# Side-chain edits in a minibinder against a Collimonas YscE family protein

The target is a type III secretion system needle YscE family protein from an unclassified Collimonas.

Target sequence: MMKINDSVQESMMTPLAQSLMQDHQGILKDRYCHVFEALQIQASANLRQPMSGEECAVNQSALEIAEIAAQVITRFWDRCHVK

Starting binder, 94 residues: DALEEYLDGFEKLIKFIVLMFFEGSGVEISASEFKKLRDLLREFAEIIDDYDDDDDEEEIERRLRKLKRKIEELAEMFEEKYRKARERERRRRR

Folding the sequences together gives this model.
């Protein structure tokens, strides 16, 4: 019977916090911020089109979520690498 | 440490936000549900600011664990809605 090695699976799953602590050049931090920038761009593009009030509220909330998420990533990274 | 554990829960939420918004899923997530997510993230950002004060480490850890559970519950709800939306779409198209 063939078993999936839990140790291998666990070692391939790097927690975000650990990854950011090891991200001395800020490459991973910048990558996450880029994802949230892409979300902001998409939500802004959506808001330039006719939409329902519900859809408008969703896209407005997505803009705020992306901004806050980028802040969280950046603040944690700064805490690990900057005074 | 509790801050590290919270960020791992946050990673799950990031993945579901990306999946729901960029995959063109047609997921039925209400504005109020997105506002809940926004508020949870805002609270986390506030806790990060408070974490360095050293006022009451046990209270901050309790806040973080409670917040982590709320984030994970919300992520599970979003995943279930995503699964249902895809299943519903397949049935209507077949």
């Amino acid at each position: 019977m063939m078993k999936i090695n839990d140790s291998v699976q666990e070692s391939m799953m790097t927690p975000l916090a650990q990854s950011l602590m090891q991200d001395h050049q800020g490459i991973l931090k910048d990558r996450y911020c880029h994802v949230f920038e892409a979300l902001q761009i998409q939500a802004s593009a959506n808001l330039r089109q006719p939409m329902s009030g519900e859809e408008c509220a969703v896209n407005q909330s997505a803009l705020e979520i992306a901004e806050i998420a980028a802040q969280v990533i950046t603040r944690f990274w700064d805490r690990c690498h900057v005074k | 440490d509790a801050l590290e554990e919270y960020l791992d829960g946050f990673e799950k939420l990031i993945k579901f936000i990306v999946l729901m918004f960029f995959e063109g899923s047609g997921v039925e997530i209400s504005a109020s549900e997105f506002k809940k997510l926004r508020d949870l993230l805002r609270e986390f950002a506030e806790i990060i600011d408070d974490y360095d004060d050293d006022d009451d480490e046990e209270e901050i850890e309790r806040r973080l664990r409670k917040l982590k559970r709320k984030i994970e519950e919300l992520a599970e709800m979003f995943e279930e809605k995503y699964r249902k939306a895809r299943e519903r779409e397949r049935r209507r198209r077949r």

The site is a largely helical, hydrophobic surface with charged residues along one side. Binder helix 1 lays L7, F10, I14 and F21 across it, meeting target residues such as F36, L39, V72, I73 and F76. Binder helix 2 covers target V58, I65, I68 and V72 and forms salt bridges with target E64, R75 and R79.

All structures and effects on binding described here are computed, not measured. Each mutant is built on and compared with the baseline, the best design up to that point. Edits are always in the binder.

1. L37V is expected to enhance affinity. This helix 2 residue rests against target I65 as either leucine or valine, so the shorter side chain is enough to keep the contact. Elsewhere, binder I14 gains target A69 and binder L3 loses target R79, which suggests that the helices settle a little differently. V37 enters the baseline.

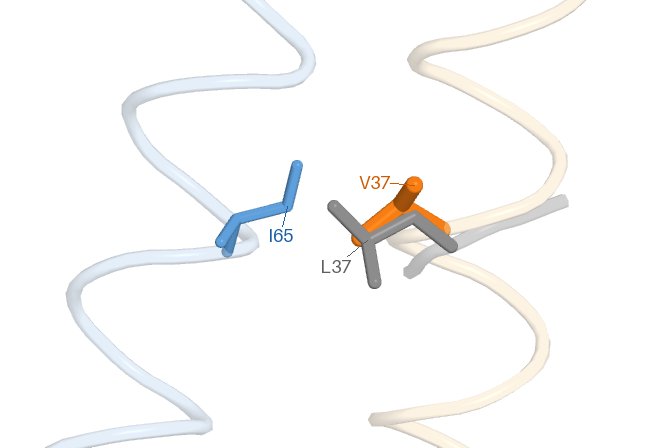
L37V beside target I65, with the old side chain in gray, the new one in orange and the target's residues in blue. Here and below, any dashes link polar atoms that lie close in one sampled model; the description keeps to bonds found in a majority of the models.

2. With A45L, the modelled interface improves. Alanine at this helix 2 position only grazes target I68, whereas leucine reaches target Q71, V72 and R75. The larger nonpolar side chain probably covers surface that alanine leaves open, outweighing losses such as the contact of binder L41 with target I65. The edit is carried forward.

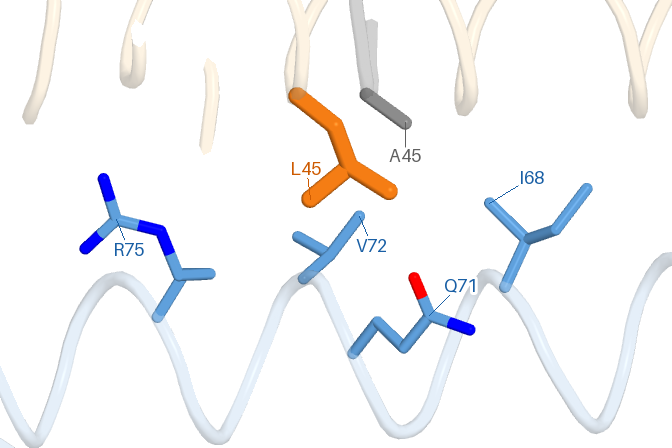
A45L with target I68, Q71, V72 and R75.

3. D49Q leaves predicted affinity about the same. The aspartate on helix 2 forms a salt bridge with target R75, while the neutral glutamine hardly meets that residue. Either this charge pair contributes little, or new helix 1 contacts with target A69, F76 and R79 make up for it. The baseline keeps D49.

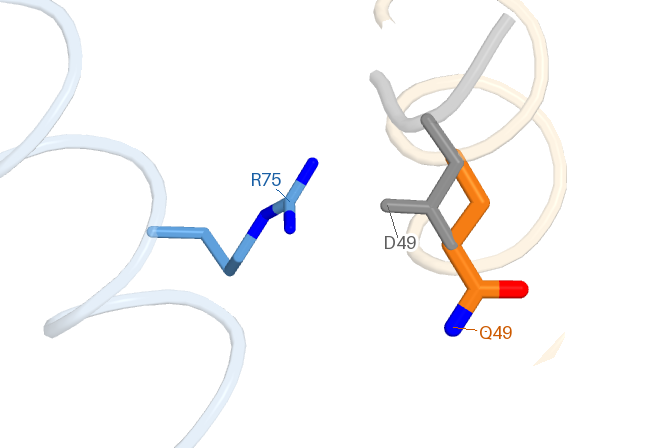
D49Q next to target R75.

4. F44L is computed to be neutral. Phenylalanine and leucine both lie against target V72 from helix 2, so an aromatic ring appears unnecessary for that contact. The edit is not retained.

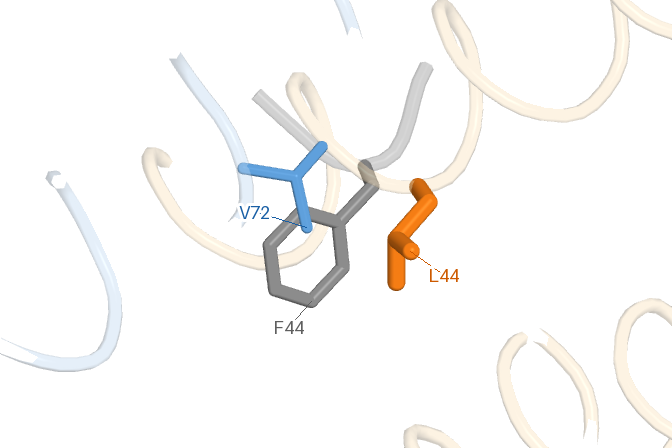
F44L and target V72.

5. E11F, K15R, D49E and Y51A together make no clear difference to the modelled interaction. On helix 1, F11 keeps target L16 and adds target F36 and I73, and R15 stays on target M12. On helix 2, E49 preserves the salt bridge to target R75, but A51 gives up most of the tyrosine's contact with target R79. Binder F10 also loses target L16 and A69. Gains and losses may cancel, and the baseline stands.

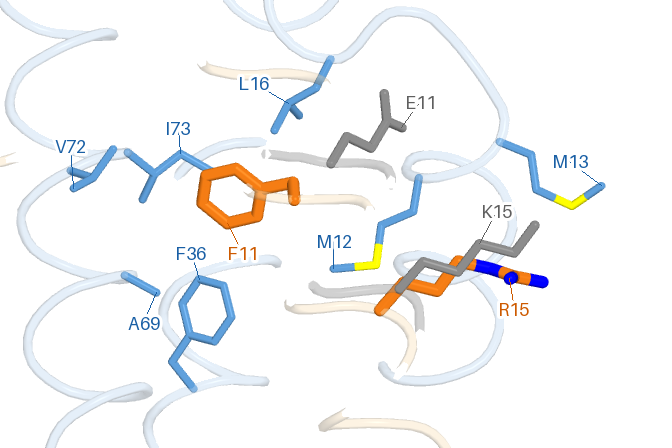
E11F and K15R among target residues including M12, L16, F36 and I73.

6. I48D has little effect on expected affinity. Isoleucine on helix 2 only brushes target R75, while aspartate forms salt bridges with target R75 and R79 and a backbone hydrogen bond to the latter. Charged groups must shed water to pair, and that cost may cancel the benefit here. I48 stays.

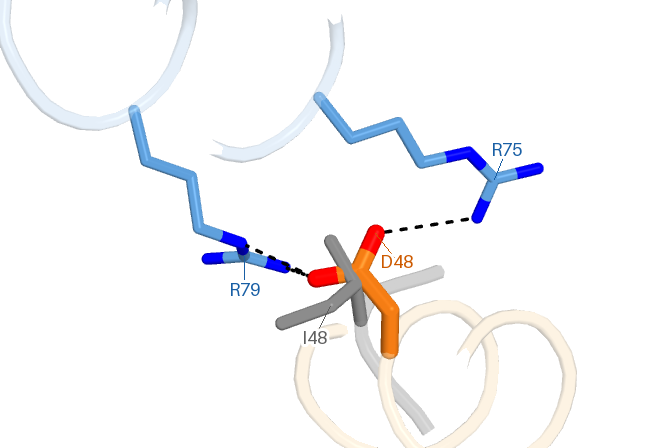
I48D with target R75 and R79.

7. With F34K and Y51M, the modelled interface deteriorates severely. In the baseline, binder F34 sits on target V58, S61 and I65, and binder Y51 on target R79. The mutant cannot be placed reliably on the target, so its contacts are unknown. A charge in place of a ring on a mostly nonpolar patch is the likelier cause, since mutant 5 tolerates losing Y51, but the two edits are not separated. Both are discarded.

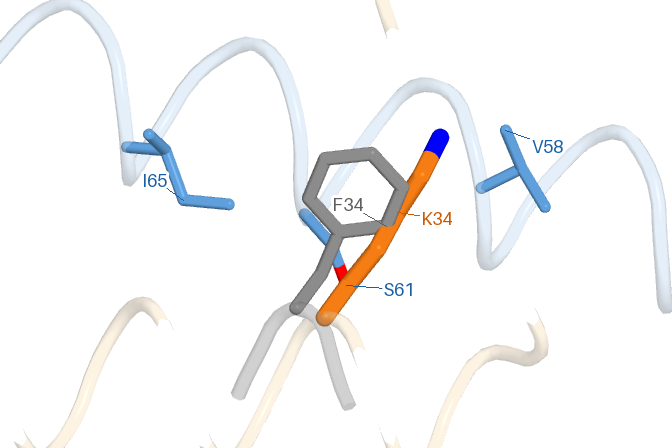
F34K with target V58, S61 and I65.

8. The modelled interaction is essentially unchanged by L19S. Leucine on helix 1 touches target V8, in a loop, and the small polar serine has no lasting partner. That contact seems dispensable, though gains elsewhere, including binder F10 on target F36 and binder I17 on target I65, may compensate. The baseline keeps L19.

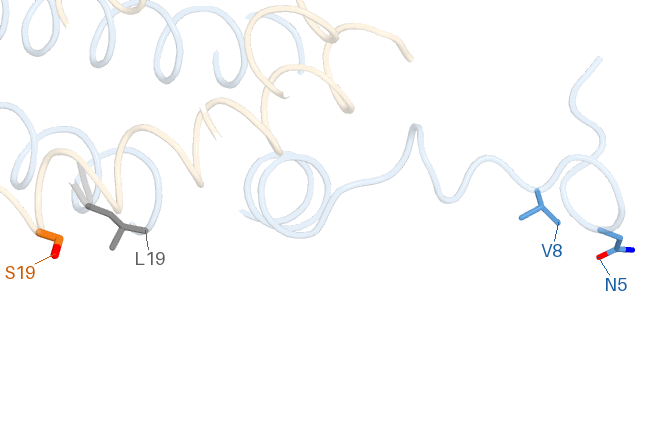
L19S near target N5 and V8.

9. The combination of F10V, K15R, F21M and Y51A is expected to reduce affinity. Binder F10 spans target L16, A69, V72 and I73, and valine holds none of them. Binder M21 keeps target L39 and A62 but loses target Q42 and A43, while binder R15 and A51 only skim target M12 and R79, respectively. Space left empty by the F10 ring is a plausible cause, although no edit is isolated. None is kept.

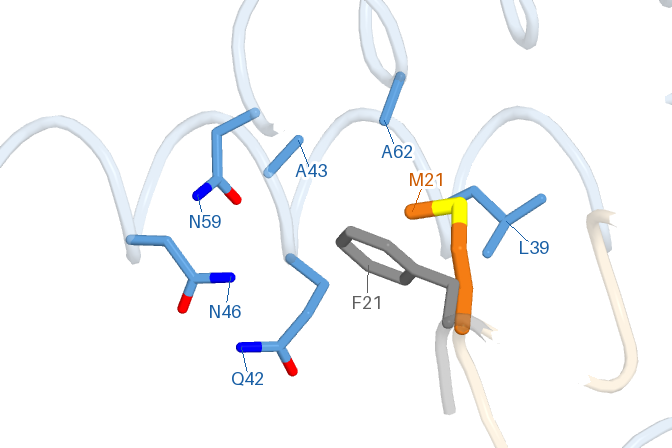
F21M with target residues including L39, Q42, A43 and A62.

10. D1S is computed to be favorable. Neither aspartate nor serine at the binder's N-terminus makes a persistent contact with the target, and the contacts do not explain the gain. S1 joins the baseline.

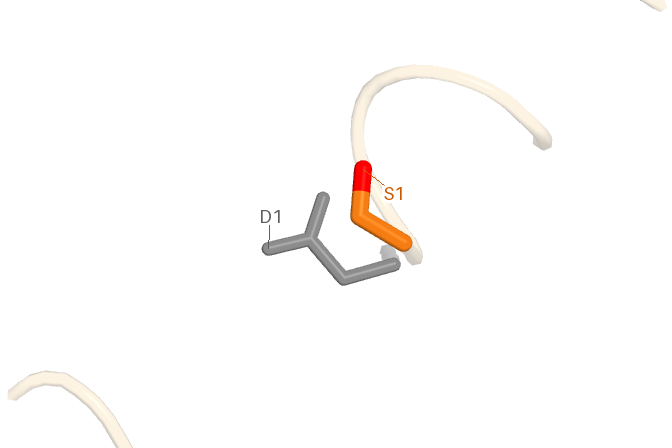
D1S, with no target residue close enough to be drawn.

11. E4I, D8W, R42F and I48W make the modelled interaction much weaker. Binder D8 loses its hydrogen bond to the backbone of target L16, and the tryptophan lies on target T14 instead. Binder F42 keeps target I68 but cannot replace the arginine's salt bridge to target E64. Binder I4 and W48 both reach target F76, while binder F10 loses target L16 and I73. The added hydrophobic bulk may both remove useful polar bonds and disturb existing packing. The whole set is dropped.

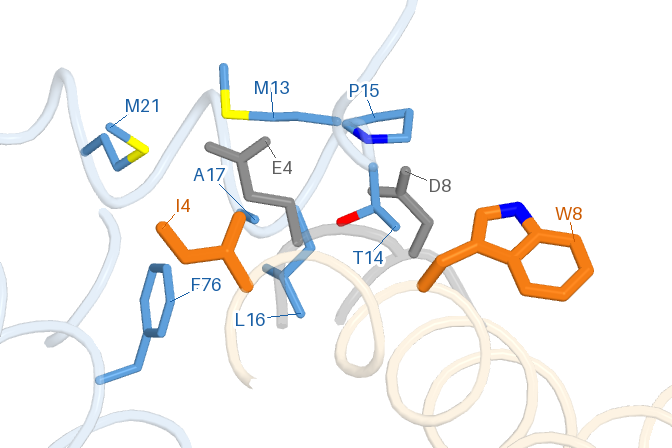
E4I and D8W with target residues including M13, T14, P15, L16, A17 and F76.

12. F10Y neither raises nor lowers predicted affinity appreciably. Tyrosine keeps the ring against target L16, A69, V72 and I73 and adds a hydrogen bond to the backbone of target A69. Against this, its contact with target F36 disappears, as do the bonds from binder E11 to target Y32 and from binder R42 to target E64. The pocket appears to accept either ring, and F10 remains.

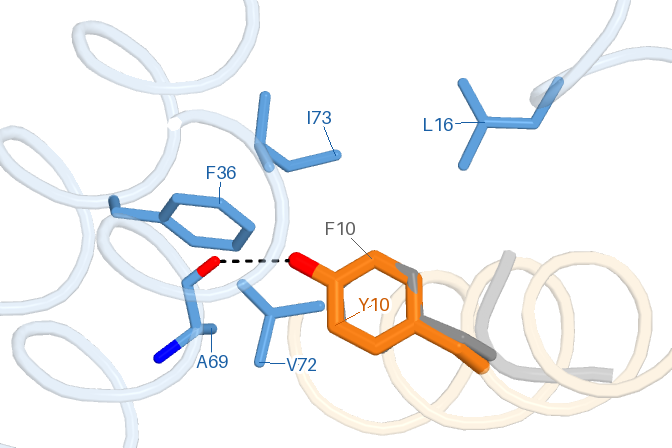
F10Y surrounded by target L16, F36, A69, V72 and I73.

13. The pair R42Y and F44M is computed to be unfavorable. Binder Y42 still meets target I68, and binder M44 target V72, but the salt bridge from position 42 to target E64 is gone. Binder L45 and D52 also lose target R75. As in mutant 11, an aromatic replacement for R42 accompanies a decline, which suggests a role for its charge without proving one. The baseline is unchanged.

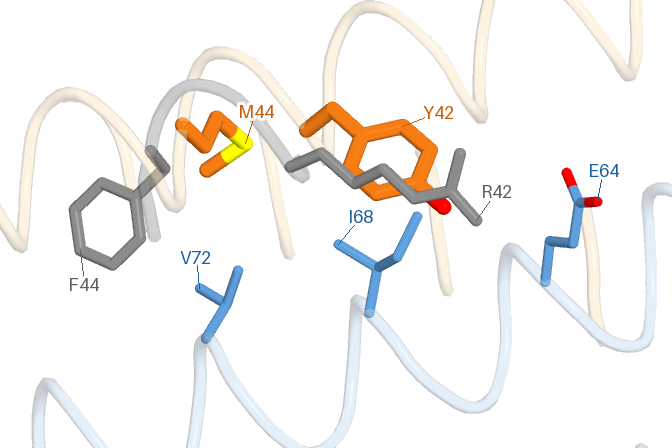
R42Y and F44M with target E64, I68 and V72.

14. With K35A, the modelled interface is about as good as before. The helix 2 lysine has only a marginal contact with target S61, and alanine has no steady one, so there is probably little to lose here. K35 is retained.

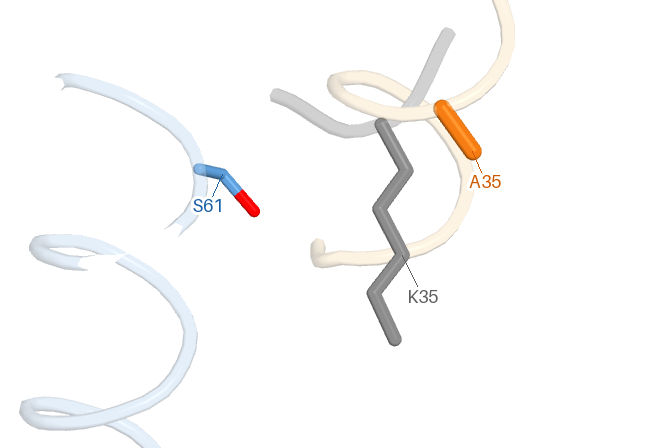
K35A near target S61.

15. The modelled interaction gets stronger with F21M and G26Q. On helix 1, methionine keeps target L39 but gives up the ring's contacts with target Q42, A43 and A62, and glutamine just reaches target N46 and V58. These contacts do not account for the gain. Replacing glycine could steady the end of the helix, but neither edit is tested alone. Both are carried forward, and the result makes F21M a less likely cause of the decline in mutant 9.

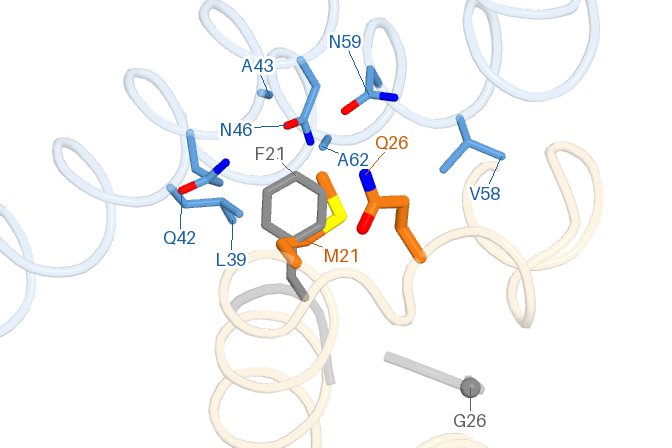
F21M and G26Q with target residues including L39, Q42, A43, N46, V58 and A62.

16. F34P is expected to reduce affinity sharply. Phenylalanine covers target V58, S61, A62 and I65, of which proline keeps only the first. Proline also lacks the backbone amide hydrogen used in helical bonding and may distort helix 2. Together with mutant 7, this points to a need for a large nonpolar side chain here. F34 stays.

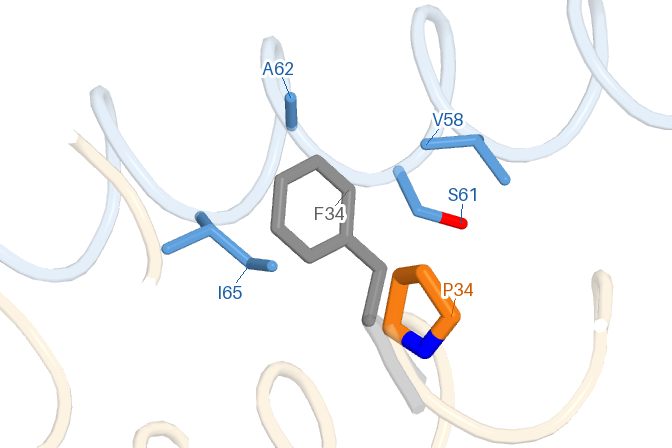
F34P with target V58, S61, A62 and I65.

17. With L3I, V27I, L41A and F44Y, the modelled interface improves. The binder shifts on the target: position 3 moves from target F76 to target M2, binder Y6 gains target M2 and I4, and binder E4 trades target A17 for target M12. Binder A41 keeps target I68 but not target A69, binder Y44 stays on target V72, and loop position 27 loses a faint contact with target E55. Closer engagement of the target's N-terminal segment may explain the gain, which cannot be assigned to one edit. All four enter the baseline.

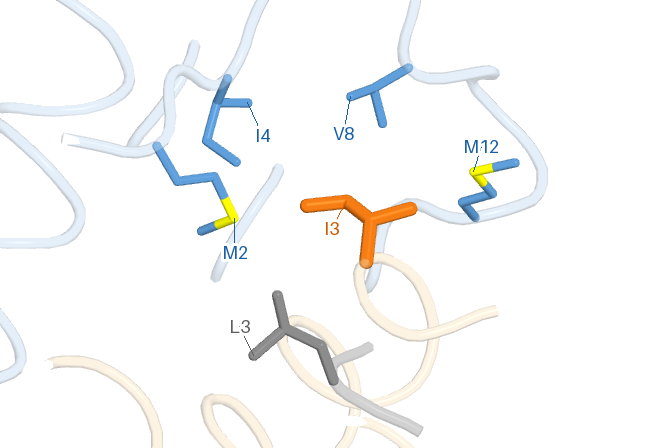
L3I, with the old binder laid onto the new pose, beside target M2, I4, V8 and M12.

18. F22N weakens the modelled interaction. Neither side chain has a stable target contact in this pose, yet binder I3 loses target M2. The effect is presumably indirect, perhaps because asparagine supports helix 1 less well than phenylalanine. The baseline keeps F22.

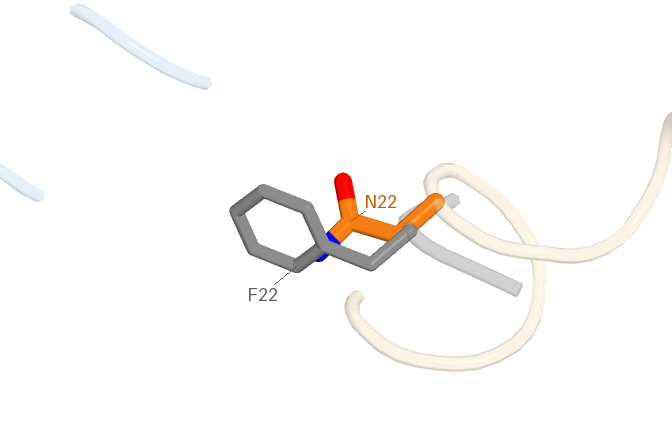
F22N, with no target residue within drawing range.

The best design overall is mutant 17, which carries D1S, L3I, F21M, G26Q, V27I, L37V, L41A, F44Y and A45L. Its interface is predicted with confidence and is computed to be far more favorable than that of the starting binder.

Final sequence: SAIEEYLDGFEKLIKFIVLMMFEGSQIEISASEFKKVRDLAREYLEIIDDYDDDDDEEEIERRLRKLKRKIEELAEMFEEKYRKARERERRRRR

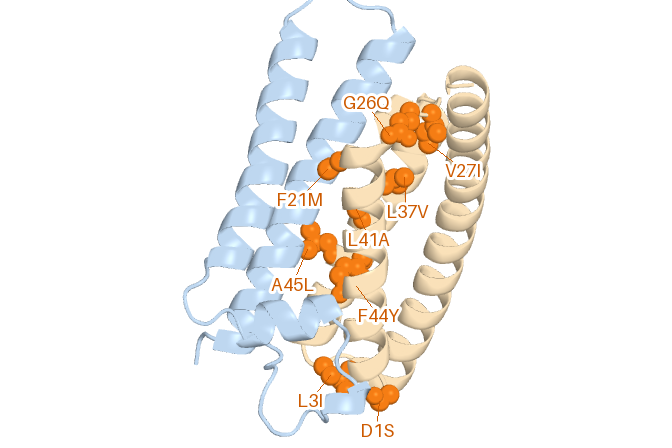
The final complex, with the target in pale blue, the binder in pale orange and the side chains that differ from the start as orange spheres.

Against this target, the predictions favor two helices with a large ring anchoring each. On binder helix 1, position 10 accepts phenylalanine or tyrosine against target L16, V72 and I73, while binder I14, I17, V18 and M21 extend the nonpolar face over target F36, L39, I65 and A69. On helix 2, binder F34 covers target V58 and A62. Elsewhere on that helix the preferred size varies: valine does better than leucine at 37, leucine does better than alanine at 45, and position 44 reaches target V72 with either a ring or leucine. The best model also brings binder I3, Y6, Y51 and D52 against the target's N-terminus.

At the edge of the site, the predictions favor keeping binder R42 opposite target E64, although that evidence comes from combined edits. Acidic residues at binder positions 49 and 52 complement the target's R75 and R79, but removing the charge at 49 or adding one at 48 changes little. The changes to avoid are proline at binder position 34, asparagine at 22 despite its lack of direct contact and, less certainly, lysine at 34, a small side chain at 10 and wholesale replacement of the polar rim with bulky hydrophobic residues.